# Mutations of a minibinder against molybdopterin synthase catalytic subunit 2

The surface that the binder covers on its target, molybdopterin synthase catalytic subunit 2 from Actinomycetes, is a meeting place of strands, helices and loops, with aromatic and proline side chains alongside charged ones. The binder is a 76-residue minibinder that faces this surface mainly with its four strands. All structures and binding outcomes described here are computed predictions, not measurements.

Target sequence: MTDTLSPVRLTRIDERPLDPAEVERAVSGPEYGAVVVFTGKVRDHDSGQPVSALEYSAHPQAEQFLHRVCAEVARESGLPVAVAHRVGALTIGDLAVVAAVAAPHRAEAFTTCAALIDRIKHEVPIWKRQQFADGMSEWVNACGH

Starting binder sequence: QFDTFEEMDAEARKKAREAIAKNKRSFKSVIRSPKGLEVKLNVLKEKDGTYIVLLGYLENGKMVKSDSETVPAPNQ

Folding the sequences together gives this model.
């Protein structure tokens, strides 16, 4: 067993509720003075319409692509990263995604975390479907434009 | 219009070819039927210029089949 600590500290696709503290701890260390944690939550509105539920689905290879994105961001930044993404049926206030980046200083942490989230949205095969309160549904991540 | 996975798959792969022809970095789409079937598509451009096409096939929200395909870089 290798003891070398990978800069990709956690990548997980999970049907169970996410724990932001677990994700934050995964990147923490004494050499890092800044940790940025991003949480994406299910909102009660989207596009001006009330939302009652949200569903995420993932391709079976989604965790592999999530890890690849995290590895590329970690390599390019030199910083540790961690991401957990939830799938299945979610309700208002549930966490859909938690991402963390640790850095010596805050500017690097913010910049890297923003890039990480953008790449996850576009490069990981996870799809979101919103159910609006009027009973309509729509997949809002169905386009790479 | 789409009643079977076969028809929906053909449409999804057509959209994938269109996204590749337009040189898109990434593209996601969902094809739905009134019978509760869905085909979910993600097309990704790789650093070497090839594309990965990822497909998921769902019945009533549950994924029952998946596929992936690597497409070579378009000829110059």
């Amino acid at each position: 067993m290798t003891d070398t600590l990978s800069p990709v500290r956690l990548t997980r696709i999970d049907e169970r509720p996410l724990d932001p503290a677990e994700v934050e701890r995964a990147v923490s260390g004494p050499e890092y003075g800044a940790v940025v944690v991003f949480t994406g939550k299910v909102r009660d509105h989207d596009s001006g319409q009330p939302v009652s539920a949200l569903e995420y689905s993932a391709h079976p290879q989604a965790e592999q692509f999530l890890h690849r994105v995290c590895a590329e961001v970690a390599r390019e930044s030199g910083l540790p990263v961690a991401v957990a993404h939830r799938v299945g049926a979610l309700t208002i206030g549930d966490l859909a995604v938690v991402a963390a980046v640790a850095a010596p200083h805050r500017a690097e942490a913010f910049t890297t975390c923003a890039a990480l989230i953008d790449r996850i949205k576009h490069e990981v095969p996870i799809w979101k479907r919103q159910q609006f309160a009027d009973g309509m549904s729509e997949w809002v991540n169905a386009c790479g434009h | 219009q789409f009643d079977t996975f076969e028809e929906m798959d053909a449409e999804a792969r057509k959209k994938a070819r269109e996204a590749i022809a337009k040189n898109k970095r990434s593209f996601k789409s969902v094809i739905r039927s009134p019978k509760g079937l869905e085909v979910k598509l993600n097309v990704l451009k790789e650093k070497d210029g090839t594309y990965i096409v990822l497909l998921g096939y769902l019945e009533n929200g549950k994924m029952v089949k998946s596929d992936s395909e690597t497409v070579p870089a378009p000829n110059q």

Each variant is made from and compared with the reference, the best design so far, which is initially the starting binder. Mutations carry forward only when a variant becomes the reference. Target residues are labelled as such, and all others belong to the binder.

(1) The first variant combines K28L, L41E and L54K. On strand 1, K28 hydrogen-bonds to the backbone of target K121, V124 and I126. L41 on strand 2 bonds through its backbone to target W127, and L54 on strand 3 rests against target H59, F65 and P125. The variant ranks far lower, and the model cannot place it reliably. Putting a charge against the largely apolar patch at position 54 is one plausible cause, although any of the mutations may contribute.

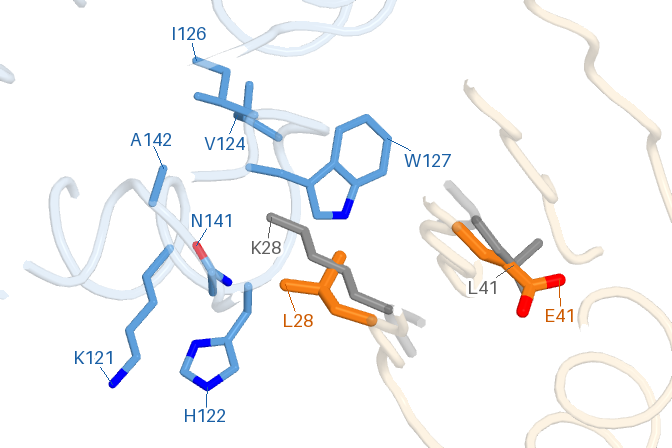
K28L and L41E near target K121, V124, I126 and W127, with old side chains in gray, new ones in orange and target residues in blue. Dashes in these pictures mark polar contacts in a single prediction; the text follows the consensus of the predictions, so the two can differ.

(2) R25Y and S29K alter residues with little or no target contact, while E46W replaces a strand 2 glutamate that forms a salt bridge with target R68. This variant underperforms in silico. Y25 and K29 make no lasting contact, and W46 lies against target F65 and R68. The added packing probably fails to repay the lost charge pair.

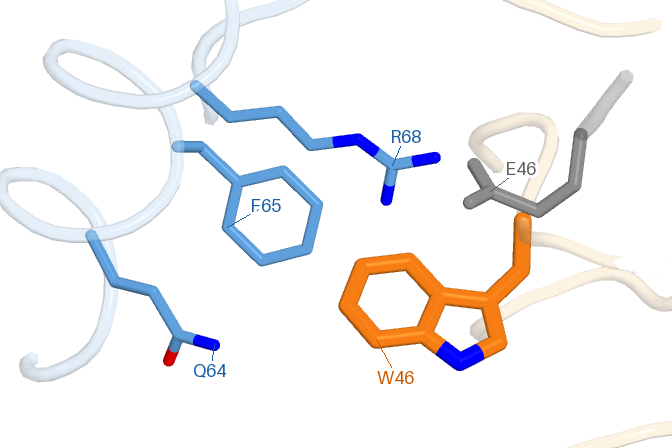
E46W beside target Q64, F65 and R68.

(3) F27L, L55F and L58K come next. F27 grazes target G144, while on strand 3 the L55 backbone hydrogen-bonds to target H59 and L58 brushes target S57. The rank is about the same, and the reference stays. L27 is out of contact, F55 keeps the backbone bond, and K58 meets target S57 and pairs with target E55. Losses elsewhere, including the hydrogen bond from S68 to target Q61, may offset the new salt bridge.

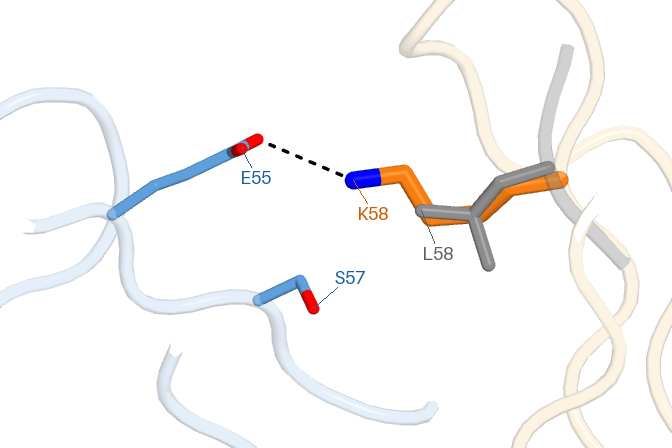
L58K with target E55 and S57.

(4) K28N removes the lysine that bonds to the target backbone. K40Y and N42F change strand 2, where K40 hydrogen-bonds to target S57 and touches target W127, and N42 meets target P125. The variant outperforms the reference in silico and replaces it. F42 spreads across target F65, E123, V124, P125 and W127, Y40 lies against target S57, W127 and W139, and N28 turns to target N141. Better coverage of apolar surface is the likely benefit, but no single mutation can be credited.

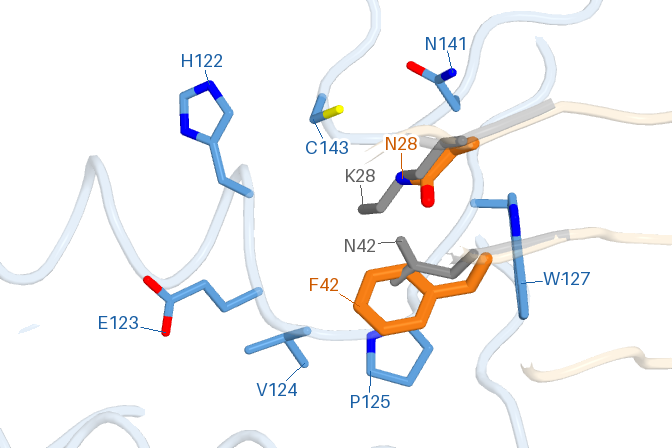
K28N and N42F among target E123, V124, P125, W127 and N141.

(5) K47H changes a loop lysine that pairs with target E76 but sits near the like charge of target R75. L54Y enlarges the leucine facing target H59, F65 and P125. By the model, the variant is far less likely to bind. Y54 keeps the same neighbours, H47 only skims target E72 and R119, and L44 loses contact with target F65. The bulky, polar-tipped ring may disturb nearby packing, and the lost salt bridge may add to the cost.

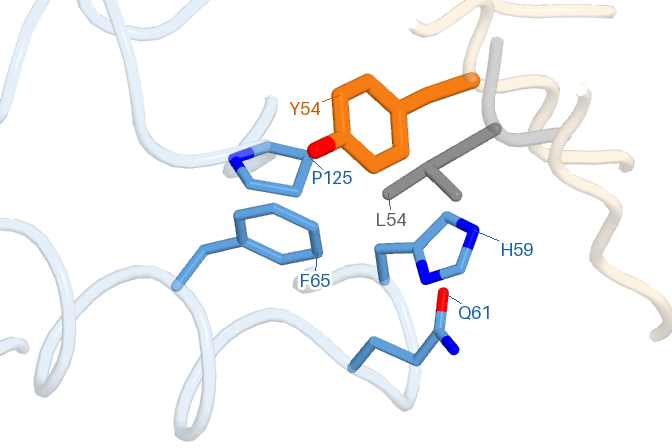
L54Y with target H59, Q61, F65 and P125.

(6) This variant carries R25N, N28H and F42V. In the reference, loop residue R25 forms salt bridges with target D118 and E123 and touches target H122, N28 contacts target N141, and F42 covers the patch around target P125. It is about level by the score and is not kept. N25 disengages, V42 still reaches target P125 and W127, and H28 bonds to the backbone of target H122. That bond, and a restored one from S68 to target Q61, may compensate for the smaller apolar side chain.

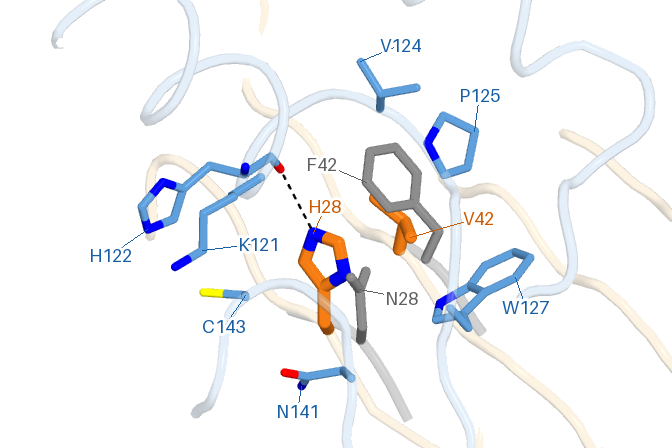
N28H and F42V near target H122, P125, W127 and N141.

(7) V30W, Y40F and F42G alter neighbouring strands. V30 touches target W139, Y40 meets target S57, W127 and W139, and F42 spans the patch from target F65 to target W127. The result is far inferior by the score, with no dependable binding geometry. Glycine offers no side chain for packing and tends to destabilize strands, so F42G is a reasonable suspect, though crowding by W30 is also possible.

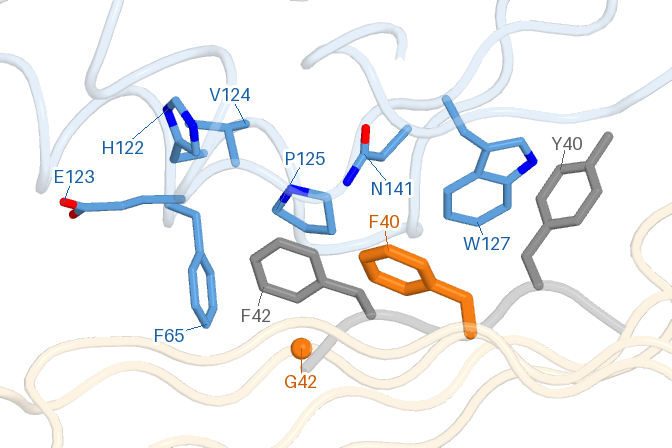
F42G and Y40F with target F65, V124, P125 and W127.

(8) R25N, E38L and E46W each remove a charge. R25 pairs with target D118 and E123, E38 on strand 2 touches target W139, and E46 pairs with target R68. The variant ranks lower. N25 loses contact, L38 only grazes target E138, and W46 again leans on target F65 and R68. Both variants with E46W fall behind, which suggests that an acid suits this spot better than a large ring.

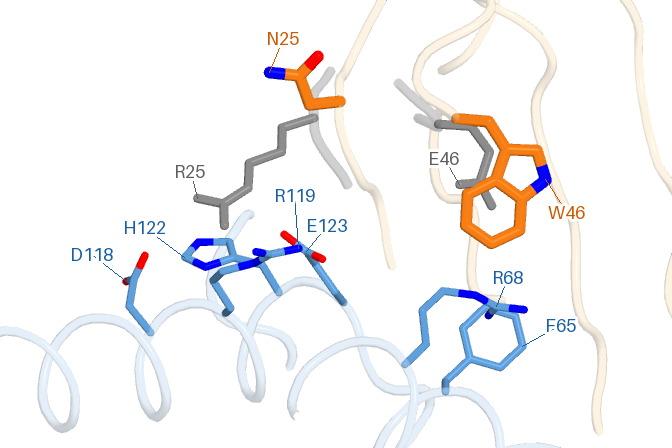
R25N and E46W with target F65, R68, D118 and E123.

(9) R25K shortens the residue that pairs with target D118 and E123, and S26R replaces a strand 1 serine bonded to the backbone of target H122. The variant is about as likely to bind, by the model, and the reference stands. K25 has no stable partner, and R26 rests against target H122. The lost polar contacts seem to add little, perhaps because water competes for them.

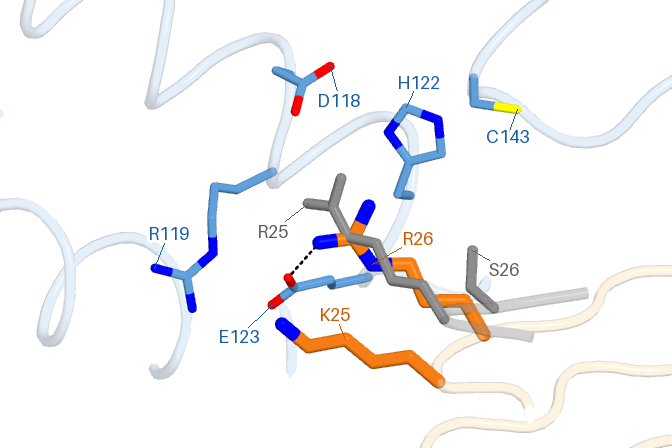
S26R and R25K near target D118, H122 and E123.

(10) F42M, L55H and M63S change the ring over target P125, the leucine whose backbone bonds to target H59, and a strand 4 methionine lying on target H59 and P60. The combination underperforms in silico. M42 retains target E123, V124 and P125 but misses target F65 and W127. H55 hardly reaches target H59, and S63 disengages. Thinner packing at both sites probably accounts for the decline.

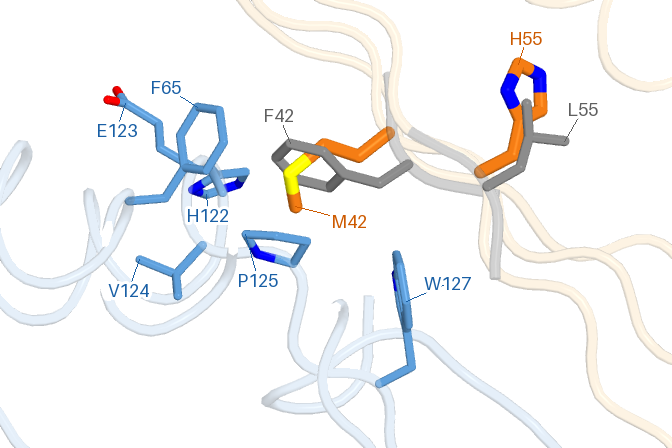
F42M and L55H, shown with target F65, E123, P125 and W127.

(11) R32S shortens a strand 1 arginine resting on target W139, and L44K replaces a strand 2 leucine that contacts target F65 and E123. This pair is inferior by the score. S32 makes no lasting contact, while K44 leaves target F65 and sits close to target R68. R25 also loses its salt bridges. Repulsion between positive charges and reduced aromatic coverage are both plausible causes.

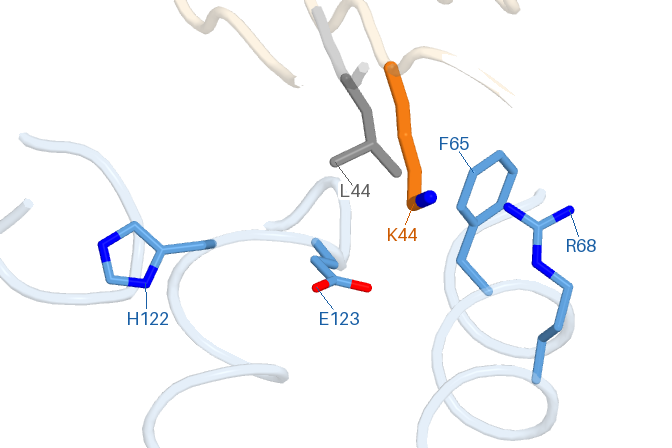
L44K beside target F65, R68 and E123.

(12) F42E, K47R and S66L alter the ring covering target P125, the lysine near target R75 and E76, and a strand 4 serine against target H59 and P60. The variant ranks far lower, and no trustworthy complex emerges. Burying a carboxylate at position 42 is expected to be costly, though the effects of the other mutations cannot be separated from it.

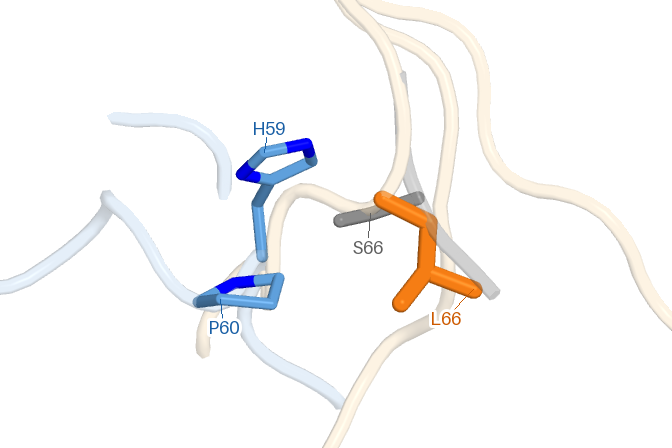
S66L near target H59 and P60, with the variant laid onto the pose of the reference.

(13) R32L, F42V and L54H affect residues that touch, respectively, target W139, the patch around target P125, and target H59, F65 and P125. By the model, binding is far less likely, and the placement of the binder is uncertain. Since valine at position 42 is tolerated in variant 6, suspicion falls on the polar H54, on L32, or on weakening adjacent contacts together.

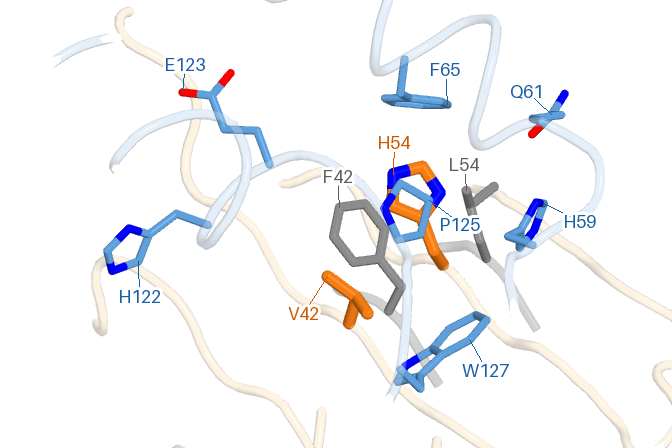
F42V and L54H with target H59, F65, P125 and W127.

(14) R32Y and L44H put rings in place of the arginine on target W139 and the leucine on target F65 and E123. The variant underperforms in silico. Y32 stays against target W139 and adds a hydrogen bond to its backbone, whereas H44 retains only target E123. As in variant 11, a more polar residue at position 44 gives up target F65, suggesting that this apolar contact matters.

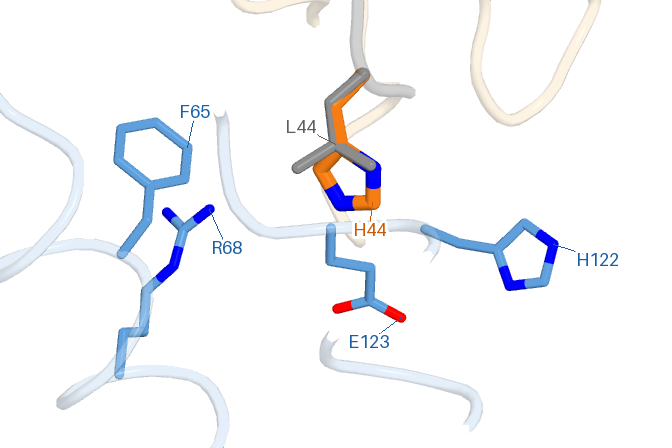
L44H near target F65, R68 and E123.

(15) F42Y alone adds a hydroxyl to the ring that contacts target F65, E123, V124, P125 and W127. It is far inferior by the score. Y42 hydrogen-bonds to the backbone of target H122 and E123 but no longer packs against target F65, V124 or W127. Satisfying the hydroxyl appears to draw the ring out of its apolar seat, at a cost that the new bonds do not recover.

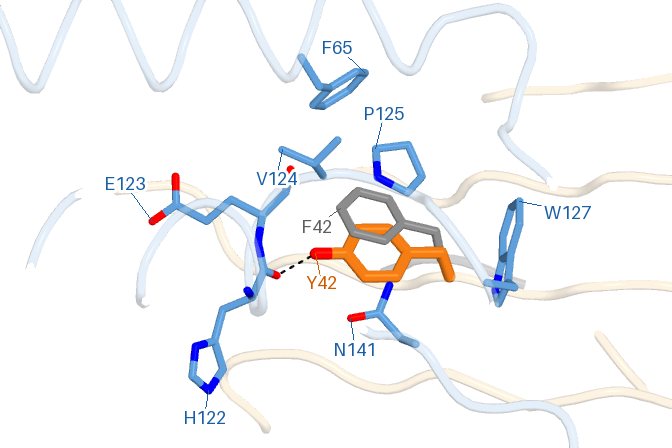
F42Y among target F65, H122, E123, V124, P125 and W127.

(16) Y40L alone replaces the ring that contacts target S57, W127 and W139. The variant ranks higher and becomes the reference. L40 touches only target W127, but V30 now also reaches that tryptophan, and E38 meets target R129. The smaller side chain probably lets its neighbours settle against the target, so a residue with fewer partners can still improve the overall fit.

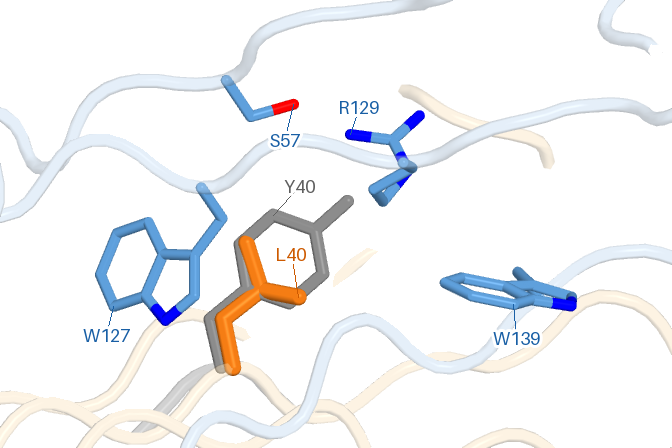
Y40L with target S57, W127, R129 and W139.

(17) L54N puts an amide in place of the leucine on target H59, F65 and P125, and M63F replaces the methionine now touching target P60. The variant underperforms by a wide margin in silico. N54 loses target P125, F63 shifts to target S57 and A58, and the contacts gained in variant 16 disappear. Asparagine is close to leucine in size, so polarity is a likely problem, although M63F may share the responsibility.

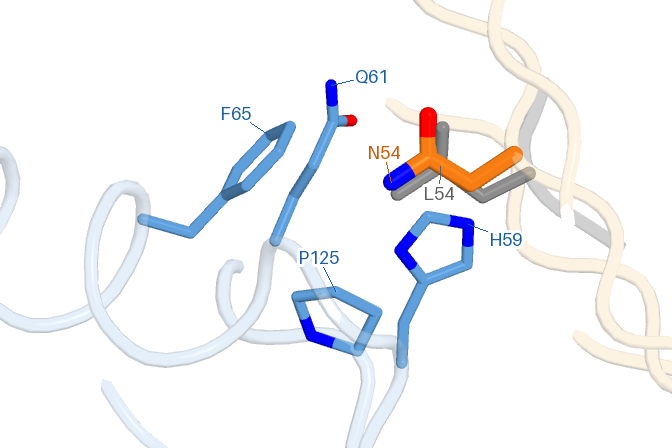
L54N beside target H59, F65 and P125.

(18) R25Q, V30F and D67N change the arginine paired with target D118 and E123, the valine on target W127, and a strand 4 aspartate whose backbone bonds to target H59. The rank is essentially unchanged, and none is retained. Q25 disengages, F30 moves to target W139, and N67 keeps the backbone bond. Position 30 seems to trade one tryptophan contact for another, and the R25 salt bridges again look dispensable.

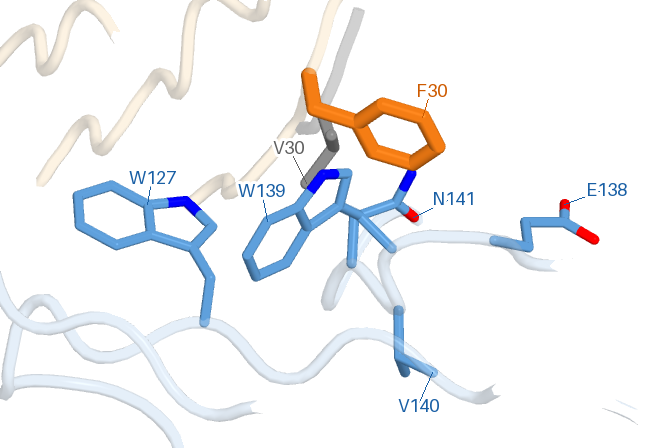
V30F near target W127 and W139.

(19) N28K restores the starting lysine where asparagine shares a main-chain hydrogen bond with target C143. I52T changes a strand 3 residue that only brushes target F65. The variant is superior by the score and becomes the reference. K28 again bonds to the backbone of target K121, V124 and I126 and lies against target W127, while T52 packs against target F65. An ammonium group suits a cluster of backbone carbonyls, which may explain the gain, but T52 could also contribute.

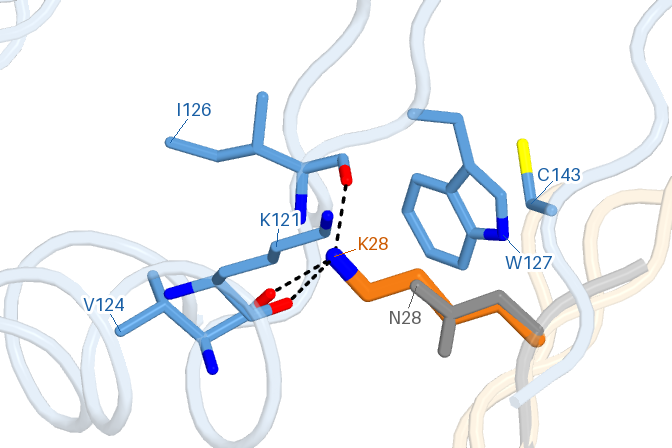
N28K with target K121, V124, I126, W127 and C143.

Variant 19 is the best design overall and ranks far higher than the starting binder in silico. Its net mutations are K40L, N42F and I52T.

Final binder sequence: QFDTFEEMDAEARKKAREAIAKNKRSFKSVIRSPKGLEVLLFVLKEKDGTYTVLLGYLENGKMVKSDSETVPAPNQ

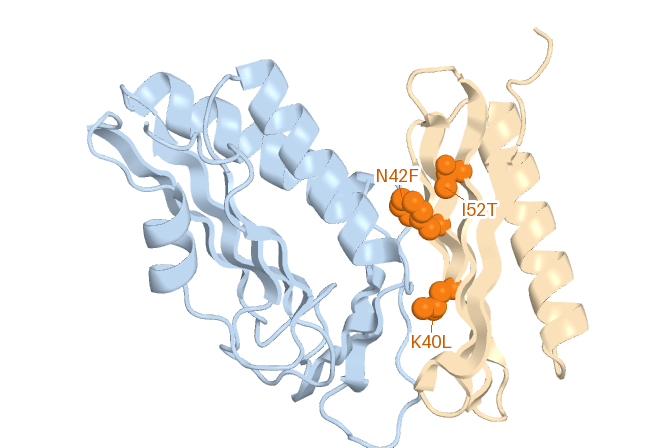
The final complex, with the target in pale blue, the binder in pale orange and side chains that differ from the start as orange spheres.

The predictions favor an apolar centre laid over target F65, P125 and W127, built from F42, L54, L44 and L40. The clearest evidence comes from single mutations: phenylalanine is strongly preferred to tyrosine at position 42, and leucine is preferred to tyrosine at position 40. Valine at position 42 is tolerated in one combination, whereas variants with glycine, glutamate or methionine there rank lower. Every variant replacing L54 or L44 with a more polar residue also falls behind, sharply so for L54, though always alongside other mutations.

Around this centre, the predictions favor a lysine at position 28 directed at target backbone carbonyls and a glutamate at position 46 facing target R68. The best design also keeps the backbone hydrogen bonds from L41 to target W127 and from L55 and D67 to target H59. Positions 25 and 26 appear more permissive. The changes to avoid, by the model, are charged or polar groups at positions 42, 44 and 54, a positive charge beside target R68, and new hydrogen bonds gained at the expense of the central packing.